Engineer: The target is a DUF5615 family PIN-like protein from Cyclobacteriaceae.

Target sequence: MKILIDENLSWRIKKYFVNTIDEIKHVSDVKLLNSPDQDIWNWAKNHKYDILTKDTDFYFLSSFYGCPPKIIRLNVGNLSTNLIVEKIFINFDTIESFLNQKDDCYLDIF

Starting nanobody, numbered sequentially along the chain: EVQLVESGGGVVQPGGSLRLSCVASRILVEDHNIAWYRQTPGNQRDWLATINGDDITVYADSVKGRFTVSRDNAKNTVYLQMNSLRPEDTALYYCRDLKTSYWGQGTLVTVSS

Predicted structure:
């Protein structure tokens, strides 16, 4: 499991998952901060990362090109980092199952 | 290869306390995220709490203030201290290594008069 966190989520999320996710990076770790969505998409595809994001920026890319990369969208408001982390743990089985399936390329978590 | 063994379940009255243990082998609990879950018949397993190697803990809202997760690295064990138990806490309790997705076999907690 290799996850790239988009800029609309805090880099502080990483510390909660270092022992869970094989590789977790934020767009700031790979010089993609403020980059166009297409560049983030292409980087994730080429490096075999899936994307974790808070908004709809990748929906159309996923619809047109499919996966890889898979897109995990947290459909949440302005939650604290701790509450976002709780949301991920609550949905961990769903996320893990989604990432291991070949059929779906976009997961929307409420 | 990885094994997690839960223990400490039993029958307790409402308002009582129990401490569950999750003993690991073939992994070091200080290098993994260990989570506690519970399951009632006919339902999915519900996440309760996680502890990582840096003692960072996260709790589900339903158990905050009543349950505490902790780790003893010398015994390679993660604990769930459950206080102020309610009948709705009756469930099969599992520990899980989130890195390998290995589950323990579960320990039964019954909260009943």

Analyst: All structures and binding outcomes here are computed predictions, not measurements.

Engineer: What is the expected effect of the binder mutations N52->E + S101->G?

Analyst: They are expected to diminish binding sharply, and the candidate has no reliable docked position. In the starting design, our reference, N52 in CDR2 hydrogen-bonds to the backbone of target K15, and S101 in CDR3 to target E96. Glutamate lacks asparagine's donor group and glycine has no hydroxyl, so either could be responsible.

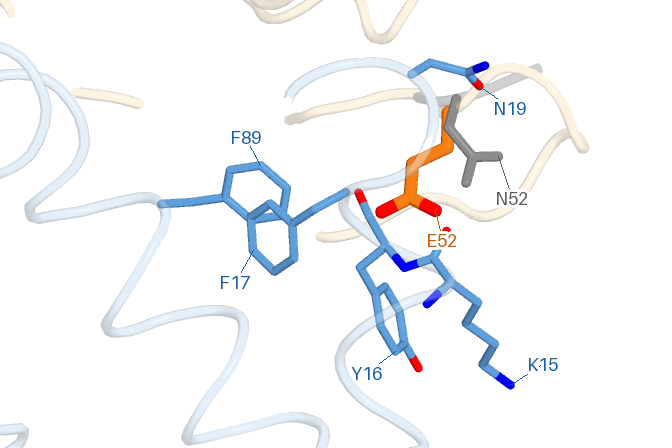
N52->E overlaid on the reference pose near target K15, Y16 and N19, with the old side chain gray, the new one orange and target residues blue. Here and below, any dashes link polar atoms that lie close in one sampled model; some don't hold up in repeat predictions, and the text doesn't count them.

Engineer: Is H32->F + V58->P predicted to let the binder engage the target more strongly?

Analyst: No, less strongly, by prediction. In CDR1, H32 only grazes target N19, and phenylalanine finds no lasting contact. In CDR2, V58 rests against target Y16, V85 and F89, while proline keeps only Y16. Binder Y37 and D61 gain hydrogen bonds to the target's F89 backbone and N82, respectively, but binder N52 loses its bond, suggesting a shifted fit.

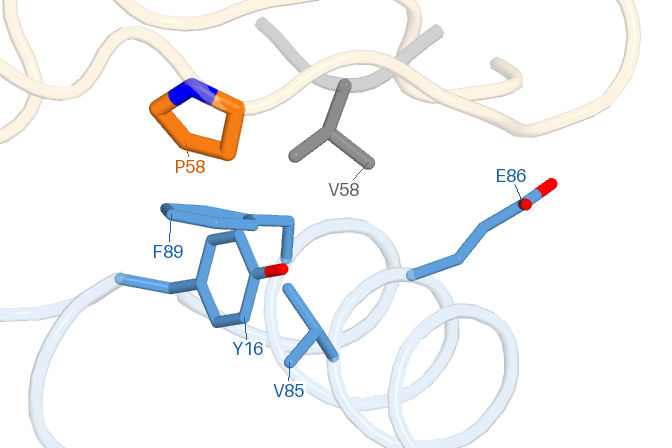
V58->P beside target Y16, V85, E86 and F89.

Engineer: Would D31->N + N33->R be expected to bind less well than the reference?

Analyst: Yes, far weaker binding is predicted, with no dependable pose. Both sit in CDR1. D31 bonds to target N19 through its backbone, which asparagine could also do. N33 nestles against target N19 and T20, hydrogen-bonding to T20 and the Y16 backbone. Arginine may be too long for that spot, though the pair leaves this unproven.

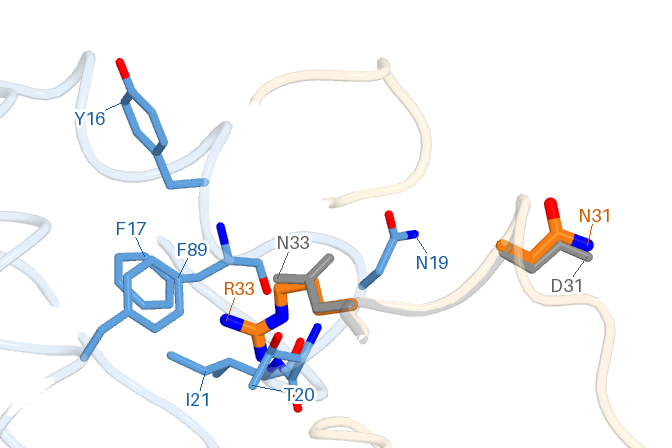
N33->R and D31->N overlaid on the reference pose near target Y16, N19 and T20.

Engineer: Could G53->Q + I56->E give the binder a tighter predicted hold?

Analyst: No, the predicted hold is much looser, and the placement is uncertain. In CDR2, G53 brushes target N19, and I56 lies against target K15 and Y16. Glutamate might seem a partner for the lysine, but it gives up a hydrophobic surface that suits the tyrosine ring. Glutamine also adds bulk where there was no side chain.

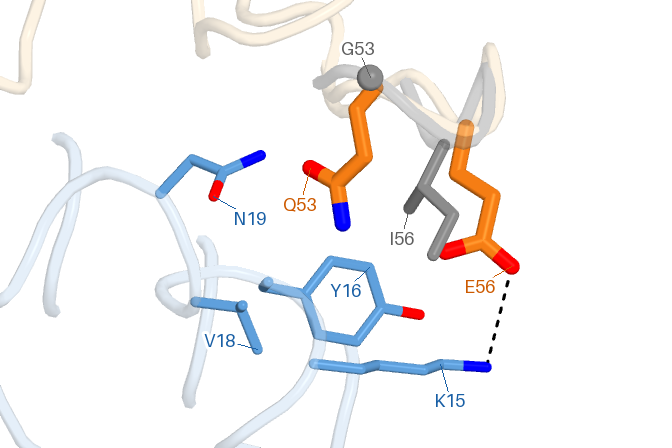
I56->E and G53->Q near target K15, Y16, V18 and N19.

Engineer: Is I56->Y + L98->Q predicted to be a stronger or weaker binder than the reference?

Analyst: Much weaker in the model, which cannot settle on a complex. L98 in CDR3 touches target T20, F89 and F92, and a polar amide is probably a poor substitute beside those aromatic rings. Tyrosine may also crowd target K15 and Y16, where I56 fits.

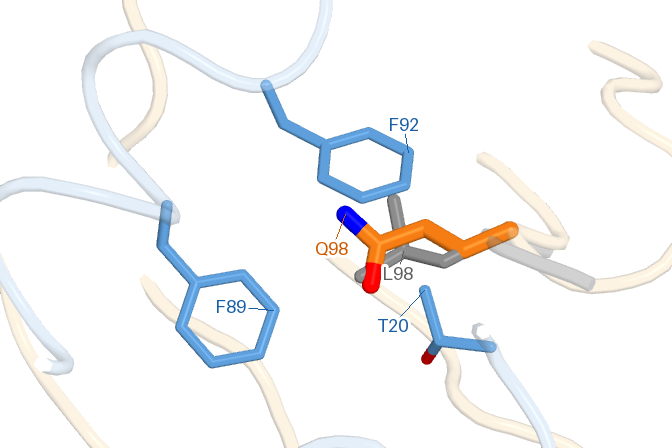
L98->Q beside target T20, F89 and F92.

Engineer: What is H32->L + I56->G expected to do to binding?

Analyst: They are expected to diminish it greatly, leaving no trustworthy pose. Binder H32 has little contact to lose, whereas glycine at 56 removes the whole side chain that meets target K15 and Y16. That is the likelier cause, although an effect of leucine on CDR1's shape cannot be excluded.

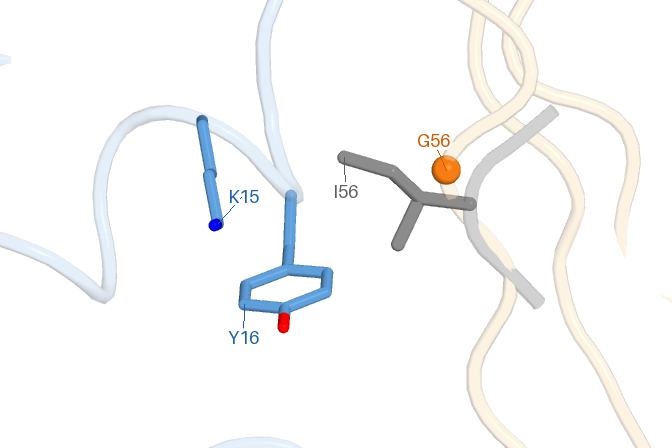
I56->G beside target K15 and Y16.

Engineer: Will T50->Y + I56->Y make the modelled binder engage more strongly?

Analyst: No, far less strongly in the prediction, with no clear binding mode. T50 in CDR2 sits against target F89. A tyrosine could stack with that ring in principle, but may lack room. Tyrosine at binder 56 also appears in an earlier unfavorable pair, so position 50 cannot take the blame alone.

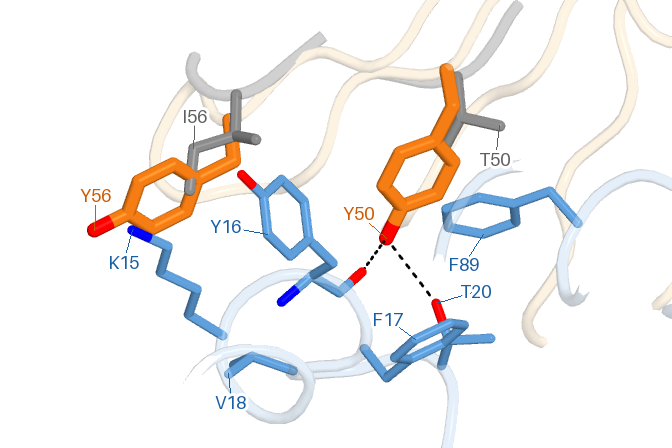
T50->Y and I56->Y near target K15, Y16 and F89.

Engineer: Is weaker binding predicted for T50->R + N52->S?

Analyst: Yes, much weaker binding is predicted, and the docking is unresolved. Arginine brings a long, charged chain to where binder T50 meets the hydrophobic target F89. Serine can donate a hydrogen bond, but may be too short to reach the target K15 backbone as N52 does.

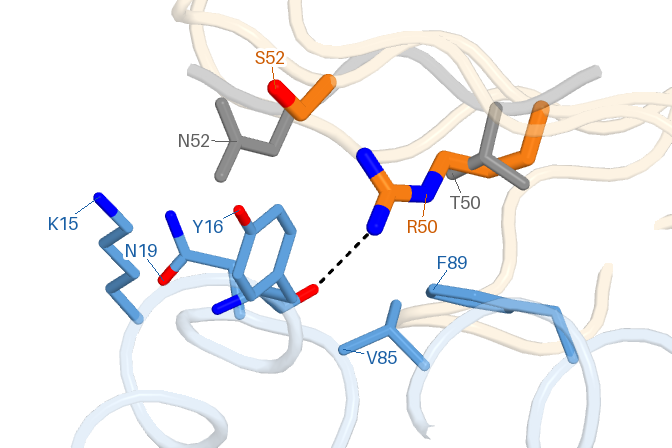
T50->R and N52->S near target K15, Y16 and F89.

Engineer: Could T50->I + G53->Y tighten the predicted hold?

Analyst: No, the modelled hold is far looser, without a credible pose. Isoleucine looks chemically suited to target F89, so the old contact does not readily explain this. Tyrosine replacing binder G53 could crowd target N19 or strain CDR2. Both mutations add volume, which this region may not accommodate.

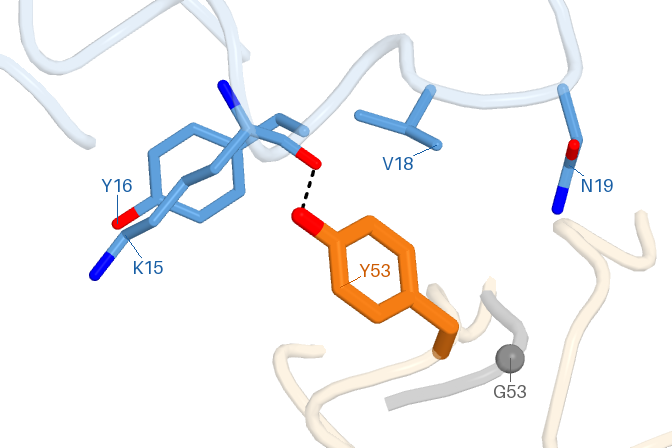
G53->Y near target K15, Y16, V18 and N19.

Engineer: Is N52->S + S101->A computed to be stronger or weaker than the reference?

Analyst: It is predicted to be much weaker, and again it has no firm placement. Alanine cannot make binder S101's hydrogen bond to target E96, and serine may miss the target K15 backbone. Even these modest mutations fare badly together, suggesting that at least one of the bonds matters.

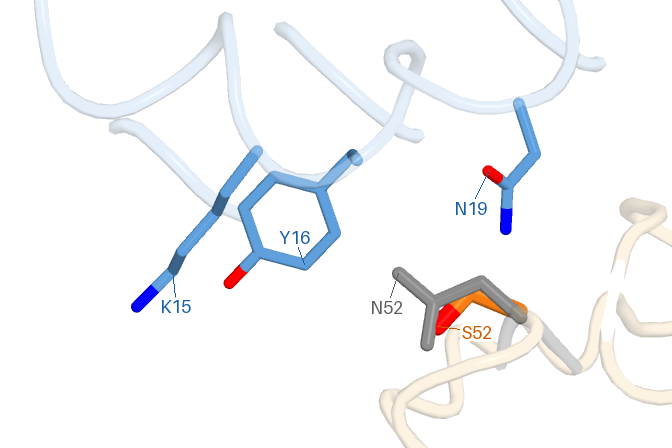
N52->S near target K15, Y16 and N19.

Engineer: What effect is expected from I56->L + V58->S?

Analyst: Essentially no effect on binding is expected, and the reference stays. Leucine keeps isoleucine's contacts with target K15 and Y16. Serine at binder 58 retains target F89 but loses Y16 and V85. Position 58 therefore seems able to give up some contact, at least alongside leucine at 56.

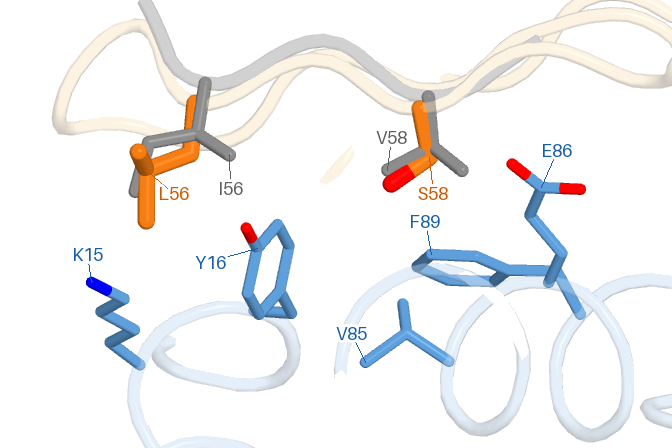
V58->S and I56->L near target K15, Y16, V85 and F89.

Engineer: Is N52->Q + L98->T expected to let it engage the target more strongly?

Analyst: No, it is predicted to engage far less strongly, with no convincing pose. Glutamine keeps the amide of binder N52, but its extra length may misalign the bond to the target K15 backbone. Threonine is shorter and more polar than L98, and probably covers target F89 and F92 poorly.

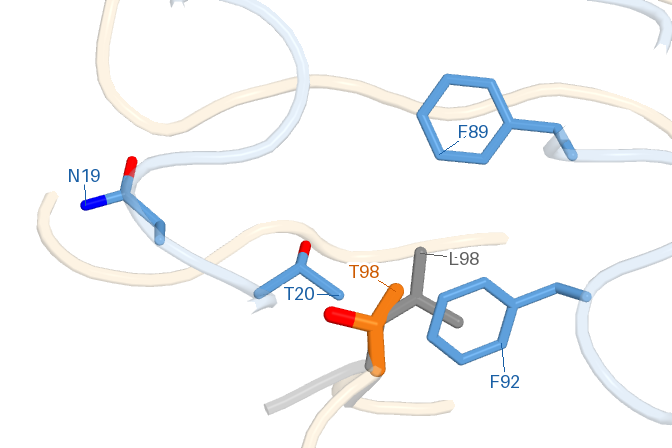
L98->T overlaid on the reference pose near target T20, F89 and F92.

Engineer: Would N33->S + I56->L be expected to bind less well?

Analyst: No, far better binding is predicted, and this candidate becomes the reference. Serine keeps the hydrogen bond to target T20 and the contact with N19, while its bond to the target backbone moves from Y16 to V18. Leucine still meets target K15 and Y16. The changed contacts suggest that a smaller residue at binder 33 fits the target's loop better, but this pair does not isolate it.

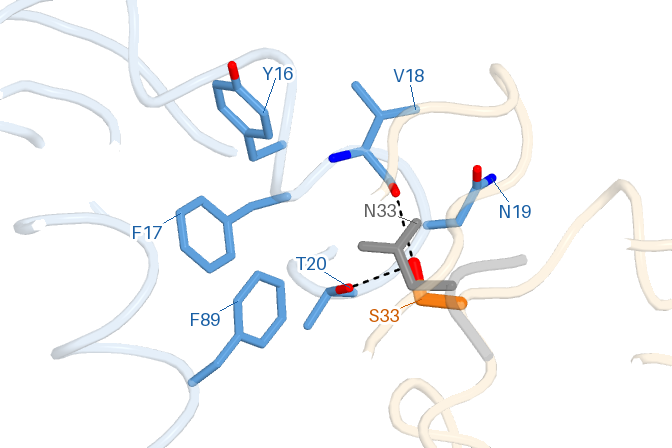
N33->S near target Y16, V18, N19 and T20.

Engineer: Could D54->S + K99->D give this new reference a tighter modelled hold?

Analyst: No, a much looser hold is predicted, and the pose becomes unreliable. D54 in CDR2 only skims target V18 and N19, and K99 in CDR3 does the same at target N19 and T20. Such light contacts do not explain the drop. Aspartate at 99 might be repelled by nearby target D22, but that is conjecture.

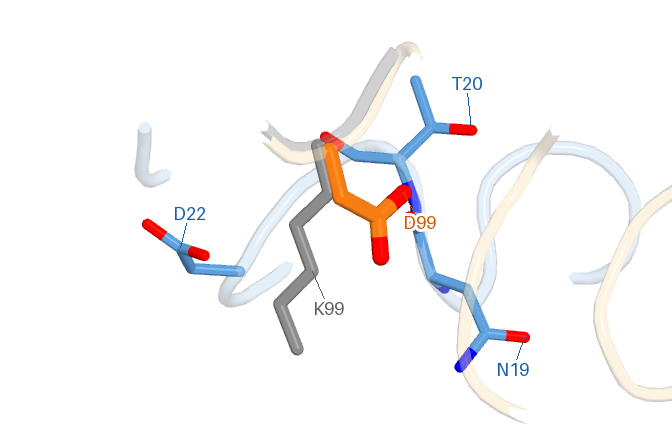
K99->D overlaid on the reference pose near target N19, T20 and D22.

Engineer: Is S33->G + L56->I predicted to be a stronger or weaker binder than the reference?

Analyst: Stronger, by prediction, so it is the new reference. Glycine gives up serine's bonds to target V18 and T20 and pairs backbone to backbone with target N19. Isoleucine keeps target K15 and Y16. Binder N52 gains a bond to the target Y16 backbone, and binder K99 pairs its backbone with that of target T20. Meanwhile, binder D31 and G53 lose backbone bonds to target N19, and binder V58 leaves target E86. Removing the side chain at 33 plausibly lets the main chains approach more closely.

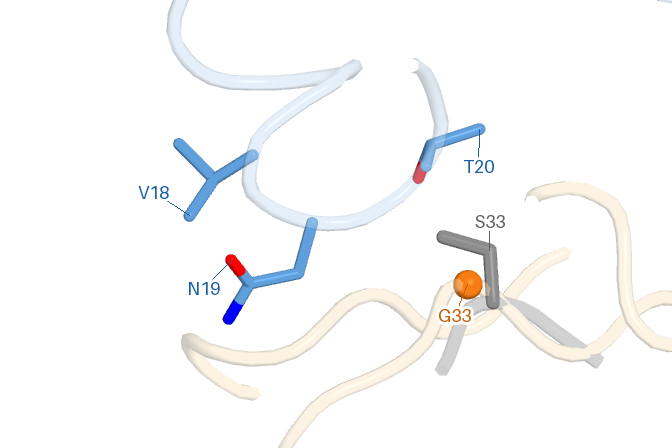
S33->G beside target V18, N19 and T20.

Engineer: What is the expected effect of H32->N + R96->Y?

Analyst: They are expected to diminish binding severely, with no well-defined complex. Binder H32 only grazes target N19, but R96 in CDR3 leans on target F92 and forms salt bridges with target D93 and E96. Tyrosine could meet the ring but cannot supply the positive charge, which is the likelier loss.

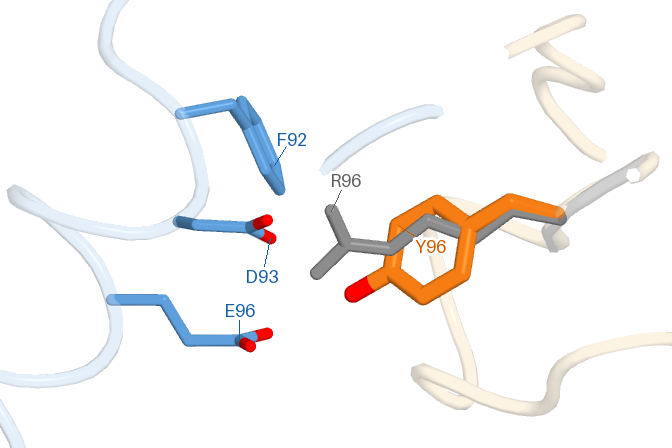
R96->Y near target F92, D93 and E96.

Engineer: Which design is best overall?

Analyst: The one produced by S33->G + L56->I: EVQLVESGGGVVQPGGSLRLSCVASRILVEDHGIAWYRQTPGNQRDWLATINGDDITVYADSVKGRFTVSRDNAKNTVYLQMNSLRPEDTALYYCRDLKTSYWGQGTLVTVSS

With isoleucine restored at 56, it differs from the start only by N33->G. That mutation therefore accounts for its far better predicted binding, and the modelled interface is confident.

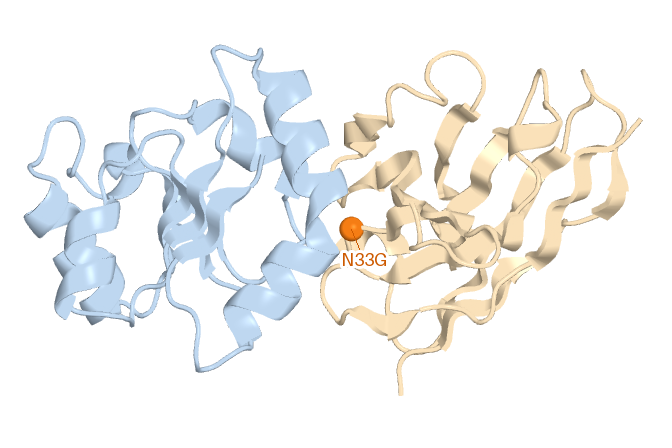
The whole final complex, with the target pale blue, the binder pale orange and the changed position shown as orange spheres.

Engineer: What does this target want from a binder?

Analyst: The predictions favor minimal bulk at binder 33, preferably glycine, with backbone pairing to the target's N19 and T20 loop. Against the target's helices they favor compact, largely hydrophobic side chains: isoleucine or leucine at 56 for K15 and Y16, threonine at 50 for F89, and leucine at 98 for F89 and F92. Binder V58 and framework W47 also cover target F89, and 58 appears to tolerate serine.

The favored polar contacts are binder N52 to the target's K15 and Y16 backbone, binder R96 to target D93 and E96, and binder S101 to target E96. Framework K64 pairs with target E86, though neither it nor W47 is varied here.

The predictions argue against larger residues at binder 33, 50 and 53, proline at 58, polar replacements at 98, aspartate at 99, and replacing N52, R96 or S101. At 56, glycine, glutamate and tyrosine all look unfavorable. Each warning comes from paired mutations, so it is less certain than the benefit of glycine at 33.